Nanobody binder design against a thioesterase domain-containing protein from Xanthomonadales

Target sequence: MTRVVFETVLEVRWRDLDAFNHVNNASYLGYIEEARVRWFKSLSHDWAGETAAPIMAAVAVNYRRPINWPETVRVELFAERIGGKSLTLGHRILAAGDEATLYCDGHTVLVWVDRGGQSVPLPENVRAACA

Starting nanobody: QVQLVESGGGLVQAGGSLRLSCAASGRNLDLYVMGWFRQAPGKEREFVAAIYLGNNIAYYADSVKGRFTISRDNAKNTVYLQMNSLKPEDTAVYYCAARPLKGYTGVSPEAFDYWGQGTQVTVSS

The two are predicted to dock like this:
Amino acid sequence: MTRVVFETVLEVRWRDLDAFNHVNNASYLGYIEEARVRWFKSLSHDWAGETAAPIMAAVAVNYRRPINWPETVRVELFAERIGGKSLTLGHRILAAGDEATLYCDGHTVLVWVDRGGQSVPLPENVRAACA
Amino acid sequence: QVQLVESGGGLVQAGGSLRLSCAASGRNLDLYVMGWFRQAPGKEREFVAAIYLGNNIAYYADSVKGRFTISRDNAKNTVYLQMNSLKPEDTAVYYCAARPLKGYTGVSPEAFDYWGQGTQVTVSS
Repeated sequence: MTRVVFETVLEVRWRDLDAFNHVNNASYLGYIEEARVRWFKSLSHDWAGETAAPIMAAVAVNYRRPINWPETVRVELFAERIGGKSLTLGHRILAAGDEATLYCDGHTVLVWVDRGGQSVPLPENVRAACA
Repeated sequence: QVQLVESGGGLVQAGGSLRLSCAASGRNLDLYVMGWFRQAPGKEREFVAAIYLGNNIAYYADSVKGRFTISRDNAKNTVYLQMNSLKPEDTAVYYCAARPLKGYTGVSPEAFDYWGQGTQVTVSS
């Protein structure tokens, strides 16, 4: 069982849907991003990363099942690879009320950069949360 | 770290209602899921309902949807389980439980780190 570094739940909104009561594929990225931002907030009183910010270098999303409305989803994040300056952050989107309904899995590659755009080491609080 | 104290169990006739309470103490409770499990004699502990303390989003086992409501009093760090339309099959010891938003997740009892002592609910026919 992969160790989850953070989870949250989200209620699917009507405006997330396409014309067939399926969550639009792009909205999945929004759910994943919301979970990621909530995670960073949970790690620090000053969560916005004062000297460095994460930049998304790549994302992969595997669409396993359509999500309908109404629905409550659980977004899980886990560390797939911890580099010196980068983090590959895995994700799963599941039905909140059961563990068998998987809607989505994949990962996001994040690189930390300073104000000048130079890559810098992972913040220590992020590295510690992934250990 | 987290301490949980349940109350509100008892004997009730089928079709009746009970409200269970769970008082929680600890730090950063908004980073926790609190929930209710139940265990009937000779059976495994099973999930009933849970609520995310940070955003008050709740979810339920199929067997109780529409009959049970979990809620939170933010001012008191108390979680409630309102049980309506009770059936004899709901007879069990009910446990309050909590887990952080990390580690082992989901709704299995093994994912929960903190447990109350349990309160007996008996539904007579």

The site centres on the target strand from V5 to E11, along with strand residues T72, R74 and E76 and a loop carrying A96, G97 and E99. The nanobody reaches it through CDR2 and CDR3. Numbering is sequential along each chain and follows no antibody scheme. All structures and binding effects here are computed rather than measured, and may be mistaken. Each round changes the nanobody and is compared with the reference, the best design so far.

Round 1. G54D adds an acidic side chain in CDR2, where the glycine has no steady contact with the target. Predicted binding is improved, and this becomes the reference. D54 only grazes target T8, while binder S108 loses its backbone hydrogen bond to target E99 and binder T105 gains packing against target E76. These contacts do not clearly explain the gain.

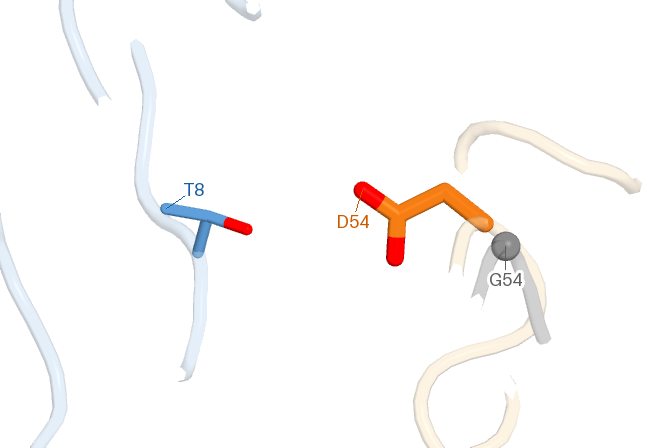
G54D beside target T8, with the old side chain in gray, the new one in orange and target residues in blue. In every panel, a dashed line is a polar contact in that particular model; some don't hold up in repeat predictions, and the text doesn't count them.

Round 2. T105S+V107N alters CDR3. T105 lies against target V4, E7 and E76 and hydrogen-bonds to E76, while the V107 backbone bonds to target E99. The calculation favors the pair, and both changes are kept. S105 hydrogen-bonds to target R74 as well as E76, and makes a backbone bond with T2. N107 keeps the E99 bond, rests against that residue and adds a bond to the target A96 backbone. Small polar side chains seem to suit this charged patch, though neither change can be credited alone.

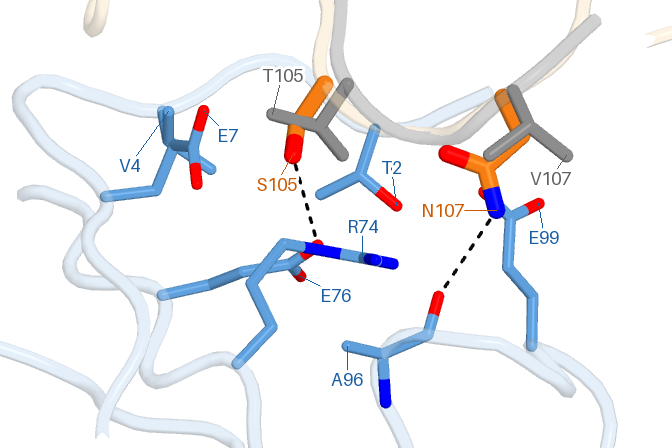
T105S+V107N with target T2, V4, E7, R74, E76, A96 and E99.

Round 3. I57M+G106Y replaces an isoleucine covering target V9, L10 and E11, and a glycine that brushes target R74 and E99. Predicted binding is much weaker. The variant cannot be placed reliably, so its contacts are unknown. Tyrosine may crowd the interface, or flexible methionine may fit the strand less well than isoleucine.

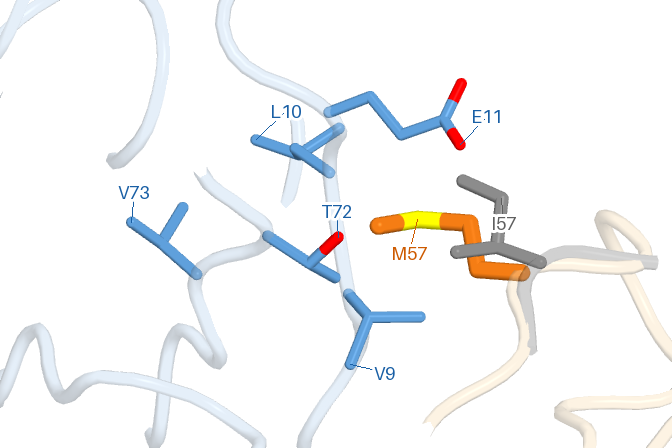
I57M overlaid on the reference pose, with target V9, L10, E11 and T72.

Round 4. Y52D removes a CDR2 tyrosine that hydrogen-bonds to target E7 and lies across E7, T8 and V9. The change is strongly disfavored by the calculation, and no dependable pose emerges. Aspartate probably gives up the ring's broad contact while bringing a negative charge near E7.

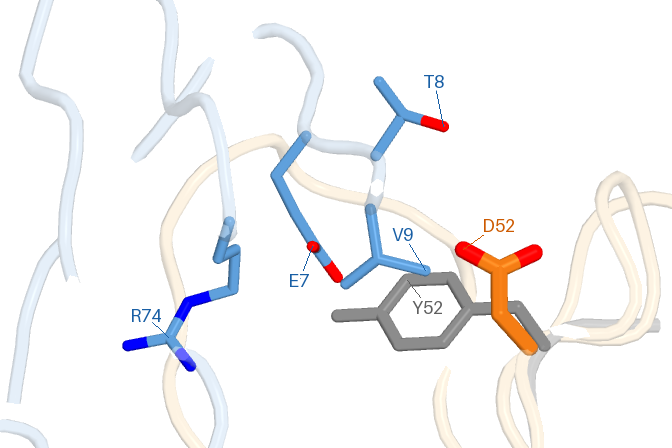
Y52D overlaid on the reference pose, with target E7, T8, V9 and R74.

Round 5. Y52R+R99Y replaces the same tyrosine and the CDR3 arginine that forms a salt bridge with target E7. Predicted binding is greatly reduced, and the arrangement of the complex is uncertain. An arginine at 52 could in principle pair with E7, but it apparently cannot make up for the loss of both original side chains.

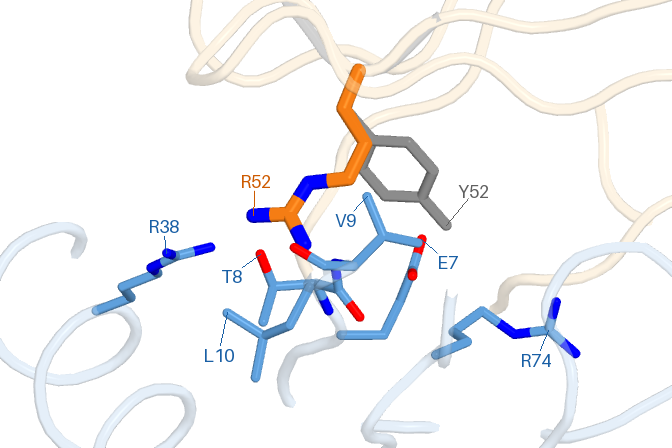
Y52R overlaid on the reference pose, with target E7 to L10, R38 and R74.

Round 6. Y59D changes the CDR2 tyrosine resting on target A96 and G97. Predicted binding is far weaker. D59 reaches only A96, and two hydrogen bonds disappear, from binder S105 to target R74 and from binder N107 to the A96 backbone. A short, charged group likely covers this loop poorly and unsettles the neighbouring polar contacts.

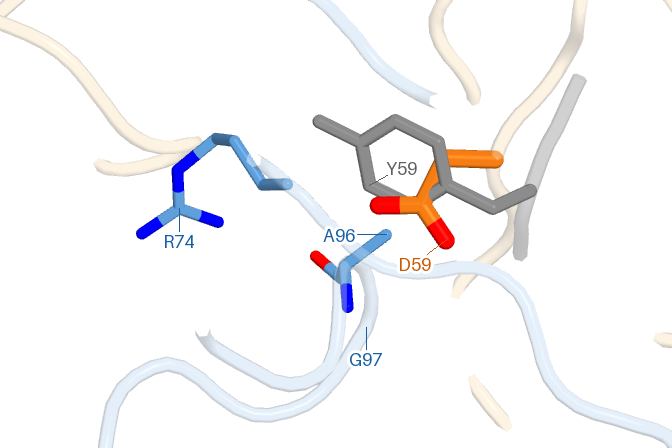
Y59D with target R74, A96 and G97.

Round 7. G103I+S108N changes two CDR3 residues. G103 makes a backbone-to-backbone hydrogen bond with target V4, and S108 has no lasting contact. The calculation strongly disfavors the pair and finds no trustworthy pose. Branched isoleucine may prevent a backbone shape that glycine allows, although a contribution from N108 cannot be excluded.

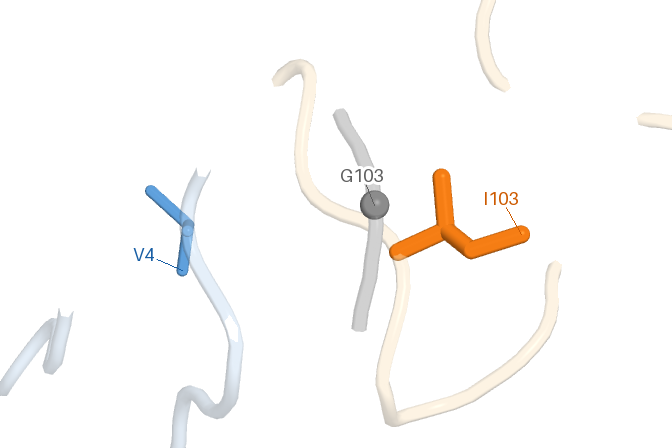
G103I with target V4.

Round 8. D54E+L101R lengthens the acid near target T8 and replaces a CDR3 leucine that sits against target F6 and pairs with the E7 backbone. Predicted binding is reduced. R101 retains those contacts and adds hydrogen bonds to target T8 and the E7 backbone, but E54 has no steady contact and binder S105 loses its bond to target R74. That loss, or the cost of drawing arginine out of water, may outweigh the new bonds.

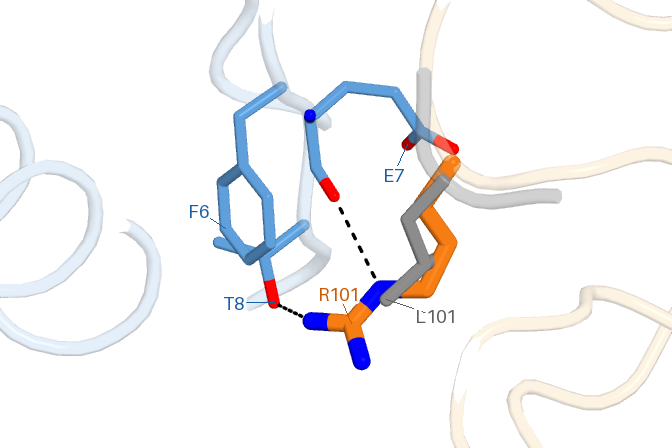
L101R with target F6, E7 and T8.

Round 9. A58N+Y104R replaces a CDR2 alanine without steady contacts and a CDR3 tyrosine lying against target M1 and R3. Predicted binding is stronger, and both changes enter the reference. N58 only skims target T72, and R104 holds no steady contact. The tyrosine's packing therefore seems dispensable, but the contacts reveal neither the cause of the gain nor which change supplies it.

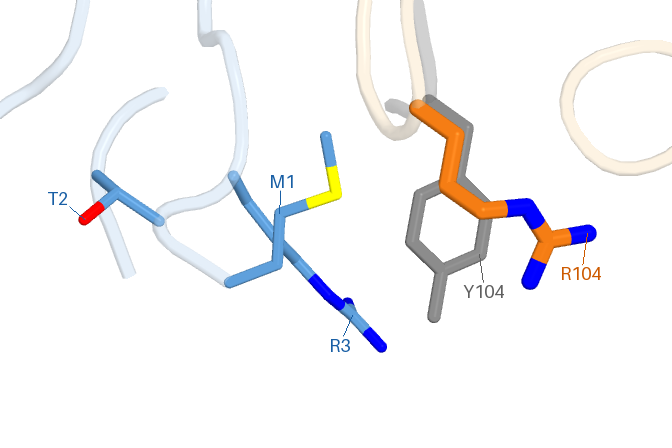
Y104R with target M1, T2 and R3.

Round 10. V33Q+G106W enlarges two residues with marginal contacts, V33 in CDR1 near target E7 and G106 near target R74 and E99. Predicted binding is sharply reduced, with no reliable placement. As in round 3, a large ring at 106 may lack room, though the glutamine could also be responsible.

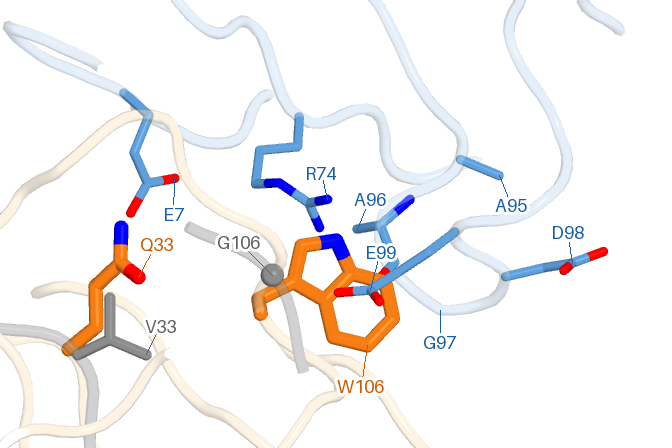
V33Q+G106W overlaid on the reference pose, with target E7, R74 and A95 to E99.

Round 11. Y59L puts an aliphatic side chain in place of the ring on target A96 and G97. Predicted binding is essentially unchanged, so the reference keeps Y59. L59 touches only A96, as D59 does in round 6, but here the hydrogen bonds of binder S105 and N107 survive. This suggests that nonpolar bulk matters more at 59 than aromaticity or the G97 contact.

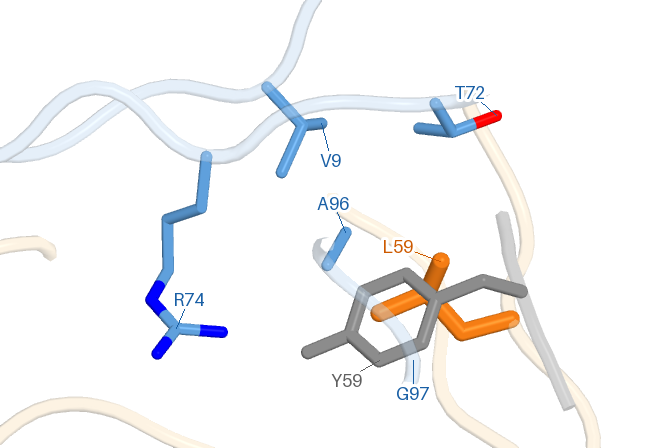
Y59L with target V9, T72, R74, A96 and G97.

Round 12. Y52W+G106S enlarges the ring spanning target E7 to V9 and adds a small side chain near target R74 and E99. The pair is disfavored by the calculation. W52 still hydrogen-bonds to E7 but packs only against V9, and binder N107 no longer rests on E99. New hydrogen bonds join binder S106 to target E99, binder D54 and N55 to T8, and binder S105 to E7. They apparently do not repay the lost packing.

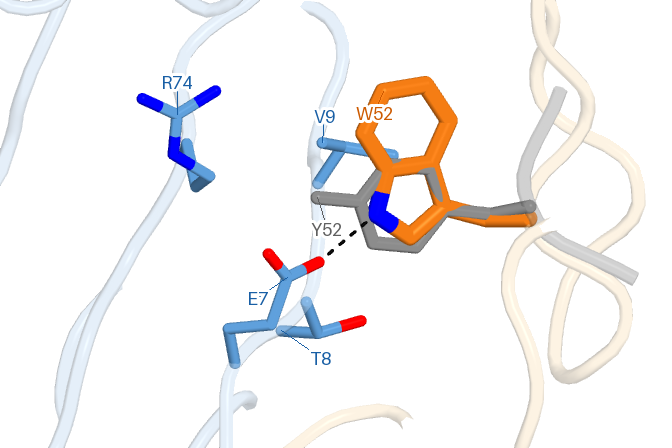
Y52W with target E7, T8, V9 and R74.

Round 13. I57F+K102R replaces the isoleucine on target V9, L10 and E11 and a CDR3 lysine on target V5. Predicted binding is much weaker. F57 keeps V9 but trades L10 and E11 for target T72 and A96. R102 stays on V5, with its positive charge close to target R3. Either the shifted packing or the repulsion could account for the drop.

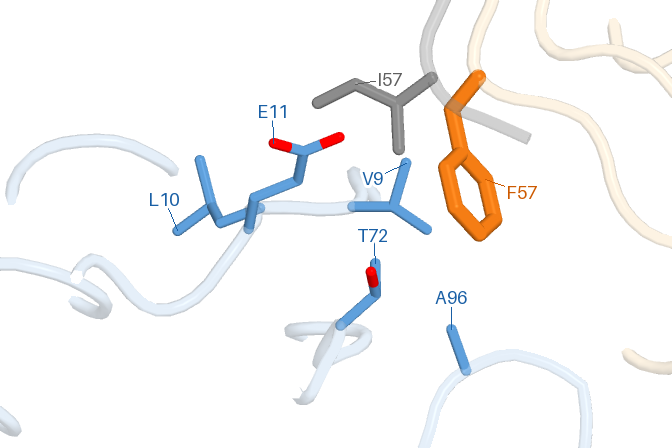
I57F with target V9, L10, E11, T72 and A96.

Round 14. G106D alters only the glycine beside target R74 and E99. The calculation strongly disfavors it. D106 makes little contact with either residue, and binder S105 shifts its packing from target E76 to E7. Repulsion from E99 may contribute, but every variant with a side chain at 106 fares worse, which suggests that the loop needs glycine's small size or backbone freedom.

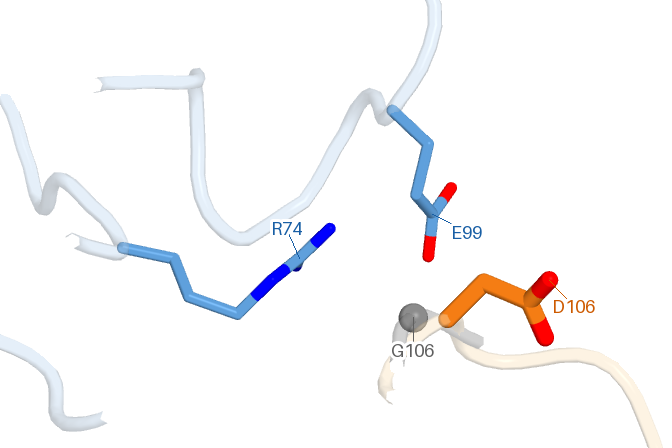
G106D with target R74 and E99.

Round 15. Y52L+S105G removes the tyrosine on target E7 to V9 and the serine bonded to target R74 and E76. Predicted binding is greatly reduced, and the pose is unresolved. Neither new residue offers a hydroxyl, so the pair probably weakens two anchoring points at once.

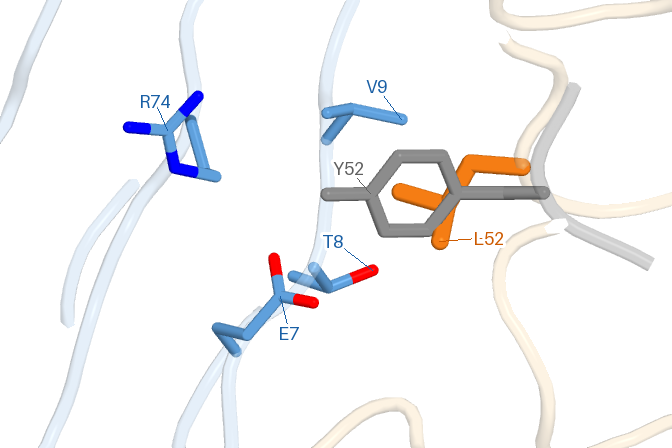
Y52L overlaid on the reference pose, with target E7, T8, V9 and R74.

The best design is the reference from round 9, carrying G54D+A58N+Y104R+T105S+V107N. Its predicted binding is far stronger than that of the start, and its interface is modelled with confidence.

Final nanobody: QVQLVESGGGLVQAGGSLRLSCAASGRNLDLYVMGWFRQAPGKEREFVAAIYLDNNINYYADSVKGRFTISRDNAKNTVYLQMNSLKPEDTAVYYCAARPLKGRSGNSPEAFDYWGQGTQVTVSS

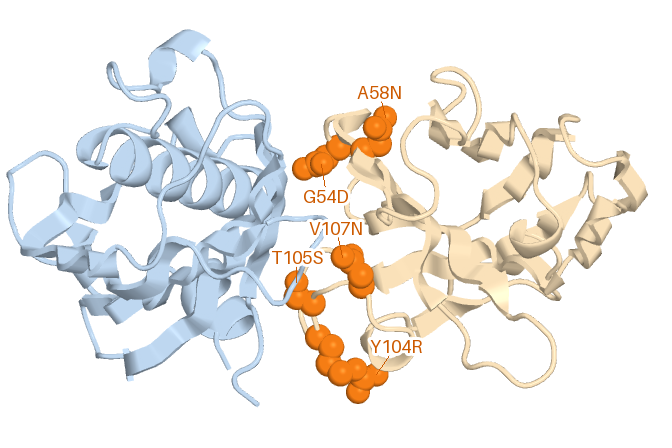
The final complex, with the target in pale blue, the binder in pale orange and side chains that differ from the start as orange spheres.

The predictions favor a binder that follows the target from V4 to E11. Binder Y52 and R99 hold target E7 through a hydrogen bond and a salt bridge, binder L101 and G103 supply backbone pairing, and the aliphatic I57 covers target V9 to E11. Beside this strand, they favor small polar groups, with S105 facing target R74 and E76 and N107 facing target A96 and E99, plus tyrosine or leucine at binder position 59. They argue against replacing binder Y52, placing an acid at 59 or adding a side chain at 106. Paired changes also suggest caution with bulk at 103, substitutes for I57 and arginine at 101 or 102. Extra hydrogen bonds do not ensure stronger predicted binding when existing contacts are lost.